The target is a toxin, or possibly one domain of a toxin, from the PVC group of bacteria. The binder is a nanobody of 125 residues, numbered sequentially along its chain.

Target sequence: MKKVFDWNNAKNKKLIKERHISFEAVVSLIESGNIIALVTGKGKYAHQKQFIVELNRYIYVIPFVEDEKKIFLKTIIPSRRLTKKFLSGGTGHEKI

Starting nanobody: QVQLQESGGGLVQAGGSLRLSCAASGRTFSIYAMGWFRQAPGKEREFVATILWGIGITYYTDSVKGRFTISRDNAKNTVYLQMNSLKPDDTAVYYCAAAGPGGRINRLPEDSAYWGQGTQVTVSS

The site runs from a helix carrying target Ile30, Glu31 and Ser32, through a loop of Gly33, Asn34 and Ile35, into a strand bearing Ile36, Ala37 and Leu38. Neighbouring strands add Lys49, Phe51, Glu54, Phe64, Glu66 and Ile71, and another helix adds Phe86.

All structures here are predicted, and the binding outcomes are computed from them, not measured. Each trial is compared with the parent sequence, the best design up to that point.

## Trial 1: Positions 59 and 100

The nanobody receives leucine in place of both Tyr59 and Gly100. Tyr59, in CDR2, lies against target residues 30 to 33 and hydrogen-bonds to the Ile30 backbone; Gly100, in CDR3, grazes target Ile36. The pair is predicted to impair binding and is discarded. No reliable complex emerges, perhaps because leucine cannot supply the tyrosine's hydrogen bond.

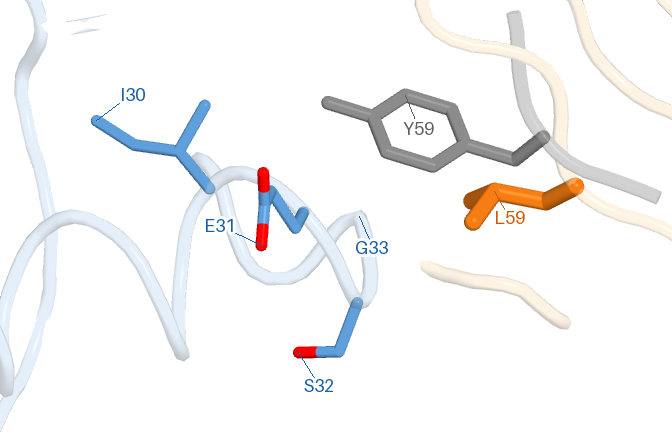
Leucine in place of Tyr59 beside target residues 30 to 33, with the old side chain gray, the new one orange and the target blue. Here and below, any dashes link polar atoms that lie close in one sampled model; only those that persist from model to model count as bonds in the text.

## Trial 2: Positions 110 and 111

Lysine in place of Glu110 and alanine in place of Asp111 remove two CDR3 acids, neither in steady contact with the target. Affinity is expected to be enhanced, and this becomes the parent sequence. The new residues also stay clear of the target, while binder Ile55 trades target Phe51 for Ile71 and binder Ile57 picks up Phe51. Any benefit is presumably indirect.

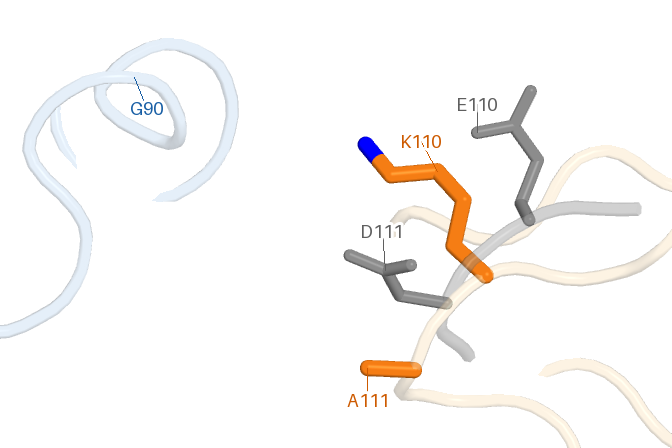
Lysine in place of Glu110 and alanine in place of Asp111, with target Gly90.

## Trial 3: Positions 32 and 55

Tryptophan in place of Tyr32 is paired with valine in place of Ile55. Tyr32, in CDR1, covers target Ile36, Ala37 and Leu38 and hydrogen-bonds to the backbone of Ile35 and Ile36. Ile55 meets target Leu38, Phe64, Glu66 and Ile71.

Predicted binding is essentially unchanged, so the parent stays. Trp32 covers target residues 35 to 38 without those hydrogen bonds, Val55 keeps only Leu38 and Phe64, and the nanobody shifts, losing CDR3 contacts. Broader ring packing may offset the losses.

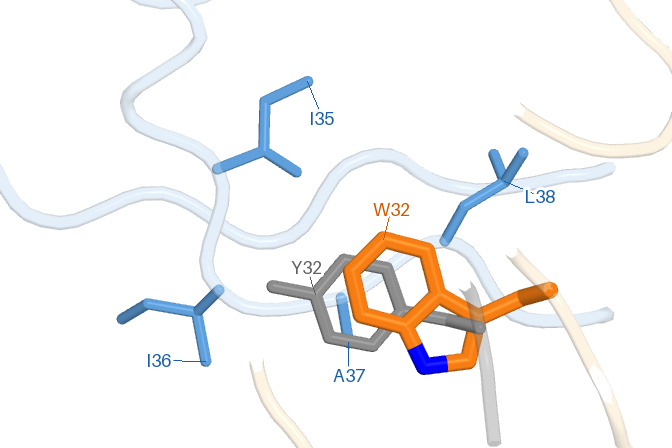
Tryptophan in place of Tyr32, with target Ile35, Ile36, Ala37 and Leu38.

## Trial 4: Positions 54 and 55

Valine in place of Ile55 returns, now with aspartate in place of Gly54, which makes a backbone hydrogen bond to target Lys49. Together they are predicted to improve binding and are carried forward. Asp54 rests against Lys49, and Val55 again meets target Leu38 and Phe64. An acid beside a lysine is plausibly favourable, though its effect is not isolated.

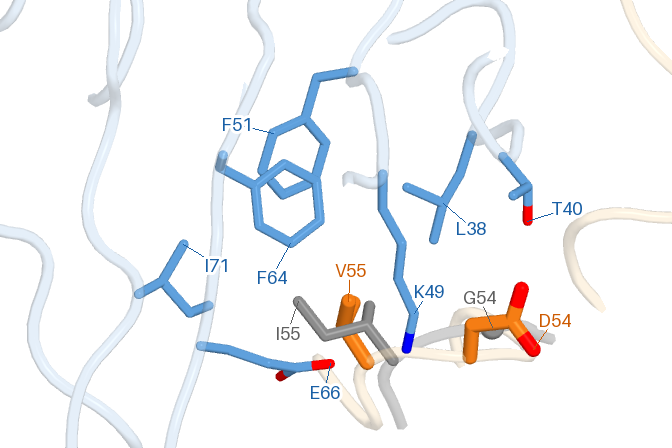
Aspartate in place of Gly54 and valine in place of Ile55, near target Leu38, Lys49 and Phe64.

## Trial 5: Positions 32 and 103

Tryptophan in place of Tyr32, on the target strand, is combined with arginine in place of Gly103, which brushes target Ile35 and Ile36. The substitutions are expected to reduce affinity and are set aside. Trp32 again packs without hydrogen bonds, Arg103 hardly engages, and binder Pro101 loses target Ala37 and Phe86. The added bulk may unsettle neighbouring contacts in this parent.

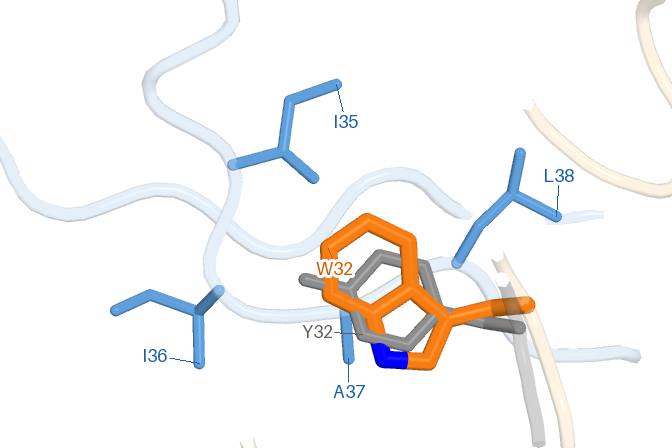
Tryptophan in place of Tyr32, alongside target residues 35 to 38.

## Trial 6: Positions 52 and 100

This trial puts valine in place of Leu52, which touches target Leu38, and phenylalanine in place of the peripheral Gly100. Expected affinity holds about level, and the parent is retained. Val52 still reaches Leu38, while Phe100 only skims target Ile36. Position 100 apparently has room for a ring but little use for it.

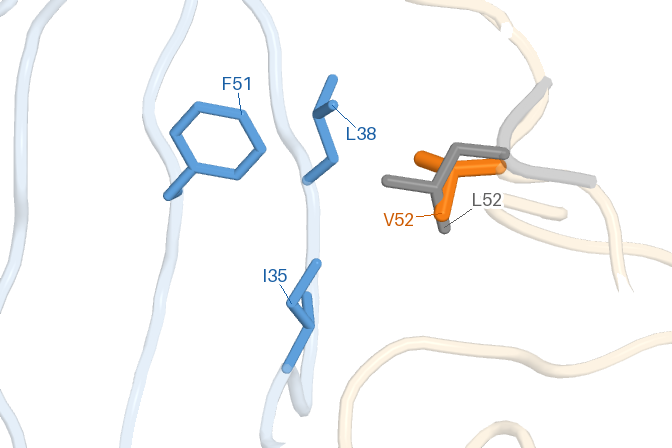
Valine in place of Leu52, with target Ile35, Leu38 and Phe51.

## Trial 7: Positions 32, 52, 54 and 100

The substitutions are isoleucine in place of Tyr32, tyrosine in place of Leu52, asparagine in place of Asp54 and arginine in place of Gly100. The old residues touch the target's strand, Leu38, Lys49 and, faintly, Ile36, respectively. Binding is predicted to be severely impaired, and the set is rejected. The model finds no convincing placement; losing the ring at 32 or crowding position 52 could be responsible.

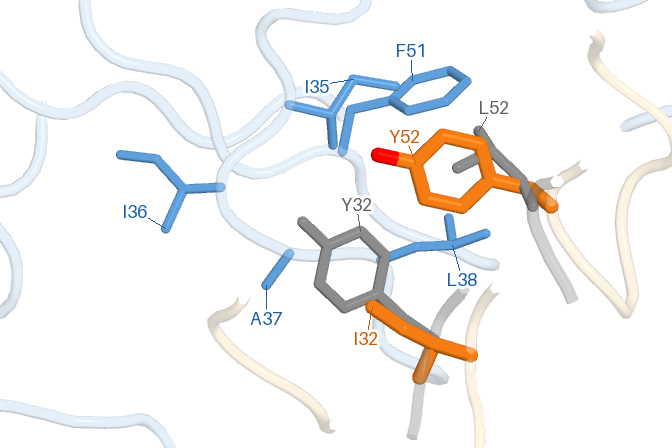
Isoleucine in place of Tyr32 and tyrosine in place of Leu52, near target residues 35 to 38 and Phe51.

## Trial 8: Positions 57 and 59

Methionine in place of Ile57 alters a contact with target Phe51 and Ile71, and histidine in place of Tyr59 alters the contact with the helix end. A large reduction in affinity is expected, so neither is kept. The binding geometry becomes uncertain. Histidine may be too short to reach the target Ile30 backbone, although methionine could also contribute.

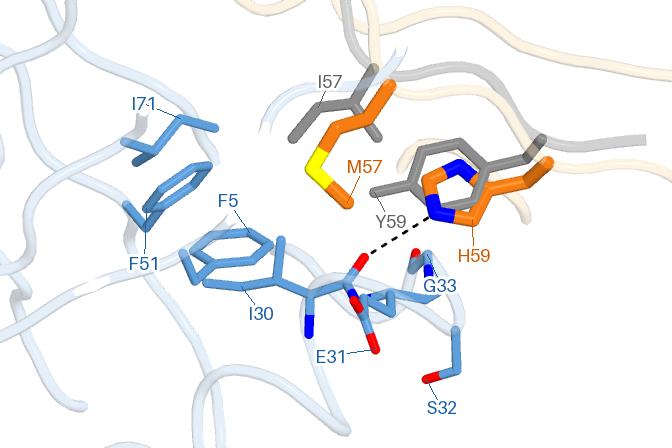
Methionine in place of Ile57 and histidine in place of Tyr59, with target residues 30 to 33, Phe51 and Ile71.

## Trial 9: Positions 59 and 100

Asparagine in place of Tyr59, the partner of target Ile30, accompanies tyrosine in place of Gly100 at the interface edge. This variant is predicted to impair binding, and the parent stands. Asn59 hydrogen-bonds to the target Ser32 backbone but loses Ile30, Glu31 and Gly33, while Tyr100 scarcely meets the target. A small polar group seems unable to replace the ring's reach.

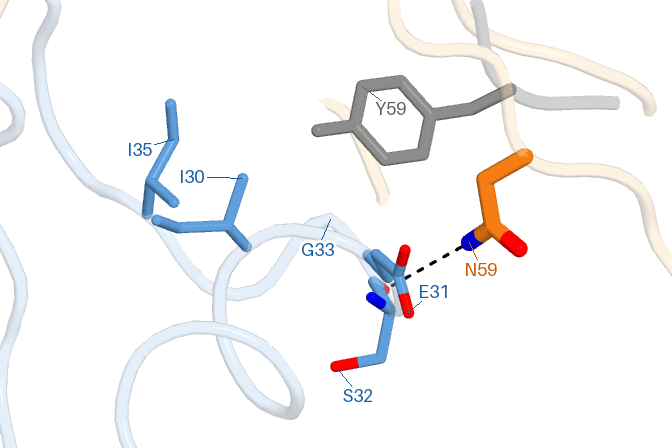
Asparagine in place of Tyr59, beside target Ile30, Glu31, Ser32 and Gly33.

## Trial 10: Positions 52, 57, 102 and 105

CDR2 takes phenylalanine in place of Leu52 and leucine in place of Ile57, at contacts with target Leu38, Phe51 and Ile71. CDR3 takes serine in place of Gly102, backbone-bonded to target Ile36, and lysine in place of Ile105, which lies on target Gly33.

The combination is expected to reduce affinity sharply and is dropped. No dependable complex is modelled. A ring at 52 is again a suspect, but the four effects cannot be separated.

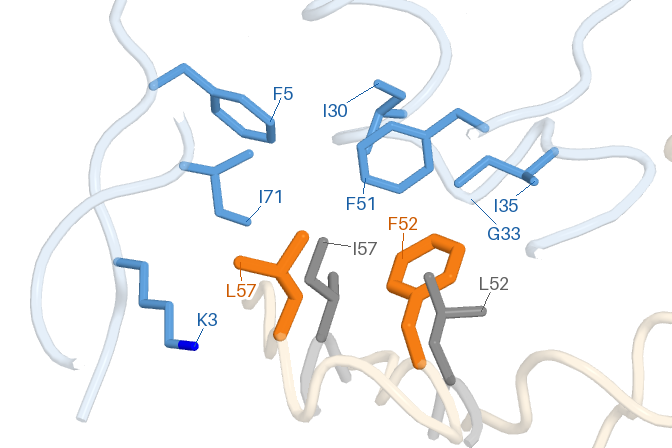
Phenylalanine in place of Leu52 and leucine in place of Ile57, near target Ile35, Phe51 and Ile71.

## Trial 11: Positions 32 and 59

Phenylalanine in place of Tyr32 and valine in place of Tyr59 change two residues that hydrogen-bond to the target backbone. They are predicted to impair binding greatly and are not adopted. The nanobody has no well-defined position. Since tryptophan at 32 still docks without those bonds, losing Tyr59 is the likelier cause.

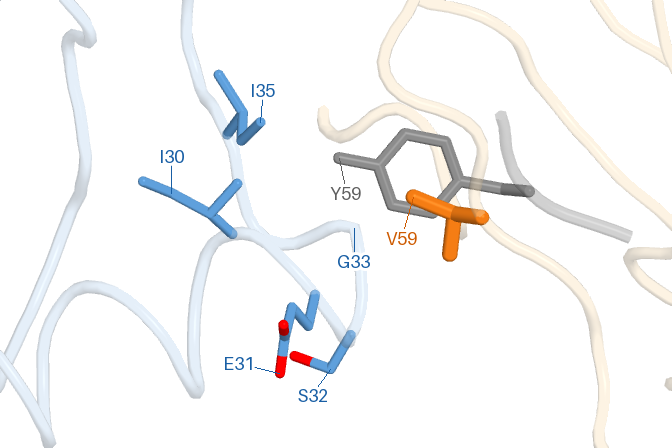
Valine in place of Tyr59, with target residues 30 to 33 and Ile35.

## Trial 12: Positions 29, 30 and 100

CDR1 receives aspartate in place of both Phe29 and Ser30, neither a steady contact, with valine in place of the marginal Gly100. Enhanced affinity is expected, making this the new parent sequence. The aspartates remain off the target and Val100 only grazes target Ile36, so contacts do not explain the gain.

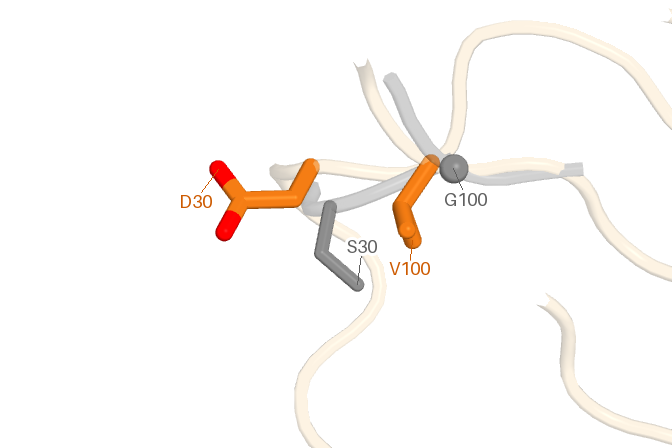
Aspartate in place of Ser30 and valine in place of Gly100, with no target residue close enough to draw.

## Trial 13: Positions 32, 103, 108 and 112

Tryptophan in place of Tyr32 and arginine in place of Gly103, both by the target strand, recur with glycine in place of Leu108 and tyrosine in place of Ser112, which lack steady contacts. The set is predicted to improve binding, and all four are kept.

Trp32 covers target residues 35 to 38, the other three add little contact, and binder Val55 and Ile57 gain target Ile71 and Phe51, respectively. The contrast with trial 5 suggests that context matters, whether from positions 108 and 112 or the updated parent.

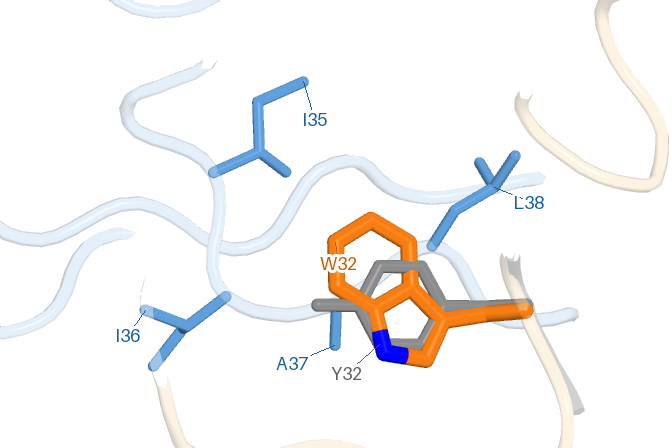
Tryptophan in place of Tyr32, against target Ile35, Ile36, Ala37 and Leu38.

## Trial 14: Positions 111 and 112

Valine in place of Ala111 and lysine in place of Tyr112 alter two residues with no lasting target contact. Affinity is expected to fall steeply, and the parent is unchanged. The complex cannot be placed with confidence. Direct contacts offer no explanation, though these residues might support the shape of CDR3.

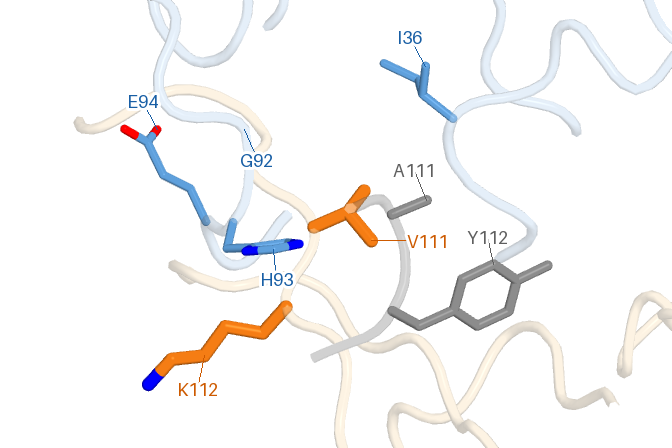
Valine in place of Ala111 and lysine in place of Tyr112, laid onto the parent's pose near target Ile36 and His93.

## Trial 15: Positions 31 and 53

Valine in place of Ile31, which has no steady contact, joins leucine in place of Trp53, which brushes target Leu38. Binding is predicted to improve, and both enter the parent sequence. Neither engages the target, but binder Asp54 now meets target Leu38 and forms a salt bridge with Lys49. The smaller neighbour may let the aspartate settle.

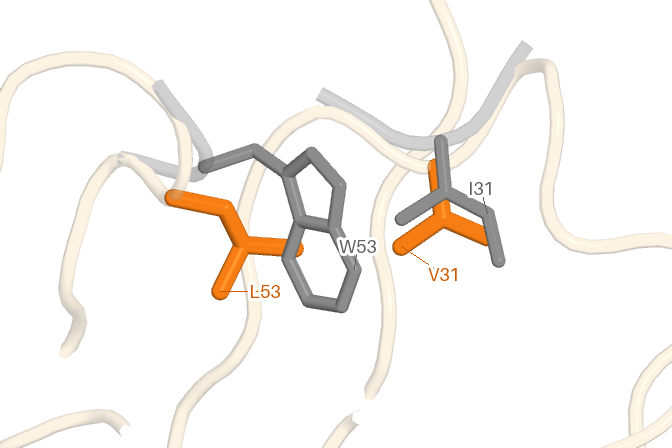
Valine in place of Ile31 and leucine in place of Trp53, with no target residue within drawing range.

## Trial 16: Positions 102 and 105

The substitutions are asparagine in place of Gly102 and glycine in place of Ile105. Gly102 pairs backbones with target Ile36; Ile105 does so with target Gly33 and Ile35 and also packs against them.

Reduced affinity is expected, and the pair is discarded. Asn102 keeps its bond and reaches target His93, but Gly105 loses both bonds and nearly all packing. Binder Arg104 releases target Asn34, and the Lys49 salt bridge disappears. Flexible glycine probably loosens the loop.

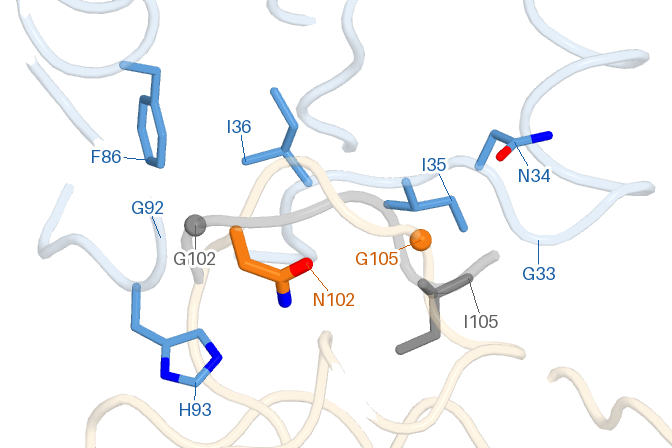
Asparagine in place of Gly102 and glycine in place of Ile105, with target residues 33 to 36 and His93.

## Trial 17: Positions 54 and 55

Serine in place of Asp54, the partner of target Lys49, comes with threonine in place of Val55, which meets target Leu38 and Phe64. Little change in binding is predicted, so the parent remains. Ser54 exchanges the salt bridge for a backbone hydrogen bond to Lys49, and Thr55 preserves valine's contacts. Small size may matter more here than charge.

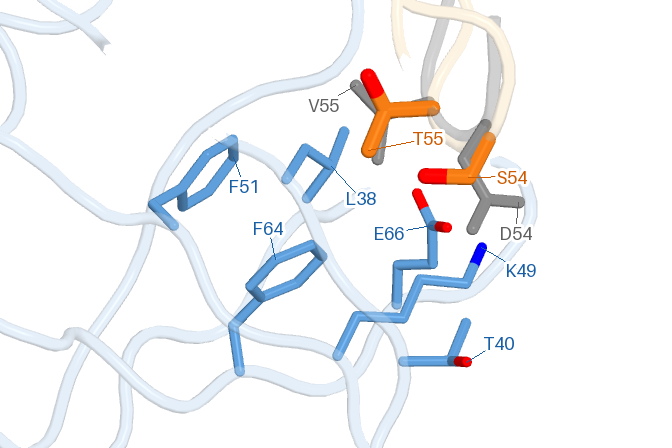
Serine in place of Asp54 and threonine in place of Val55, near target Leu38, Lys49 and Phe64.

## Trial 18: Positions 54, 104 and 105

Tryptophan in place of Asp54, beside target Lys49, is combined with glutamine in place of both Arg104 and Ile105. Arg104 forms a salt bridge with target Glu54 and a hydrogen bond with Asn34, while Ile105 grips the adjoining loop.

The variant is predicted to impair binding severely and is rejected. The nanobody shifts: Trp54 lies on target Leu38, Val39 and Lys49, Gln104 disengages, and Gln105 moves to target Phe86. Losing both salt bridges and the backbone pairing at 105 probably outweighs the new packing.

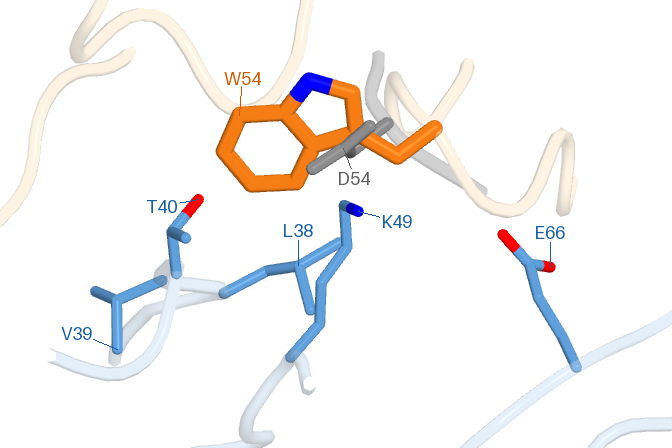
Tryptophan in place of Asp54, with target Leu38, Val39 and Lys49.

## What the target asks of a binder

The best design is that of trial 15, which combines the substitutions of trials 2, 4, 12, 13 and 15. It is predicted to bind far better than the starting nanobody, through a confidently modelled interface.

Final nanobody: QVQLQESGGGLVQAGGSLRLSCAASGRTDDVWAMGWFRQAPGKEREFVATILLDVGITYYTDSVKGRFTISRDNAKNTVYLQMNSLKPDDTAVYYCAAAVPGRRINRGPKAYAYWGQGTQVTVSS

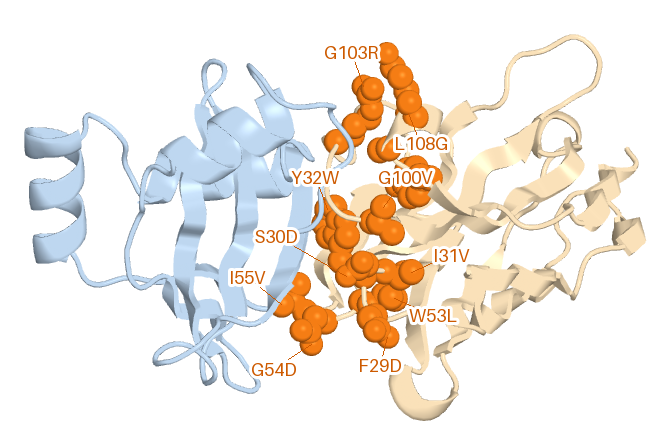
The final complex, with the target pale blue, the nanobody pale orange and side chains that differ from the start as orange spheres.

The predictions favour a large aromatic residue at binder position 32, over target residues 35 to 38, and tyrosine at 59, reaching the target Ile30 backbone. In CDR2 they favour a small polar residue at 54 beside target Lys49, a compact branched one at 55 against Leu38 and Phe64, and isoleucine at 57 on Phe51. In CDR3 they favour keeping Pro101 against target Ala37 and Phe86, Arg104 paired with target Glu54, and Gly102, Ile105 and Asn106 hydrogen-bonded along target residues 32 to 36.

The predictions disfavour replacing Tyr59, placing a ring at 52 and disturbing Arg104 or Ile105, although each was tested only alongside other substitutions. Positions off the interface also deserve care, since changes at 111 and 112 accompany both gains and a large loss in predicted affinity.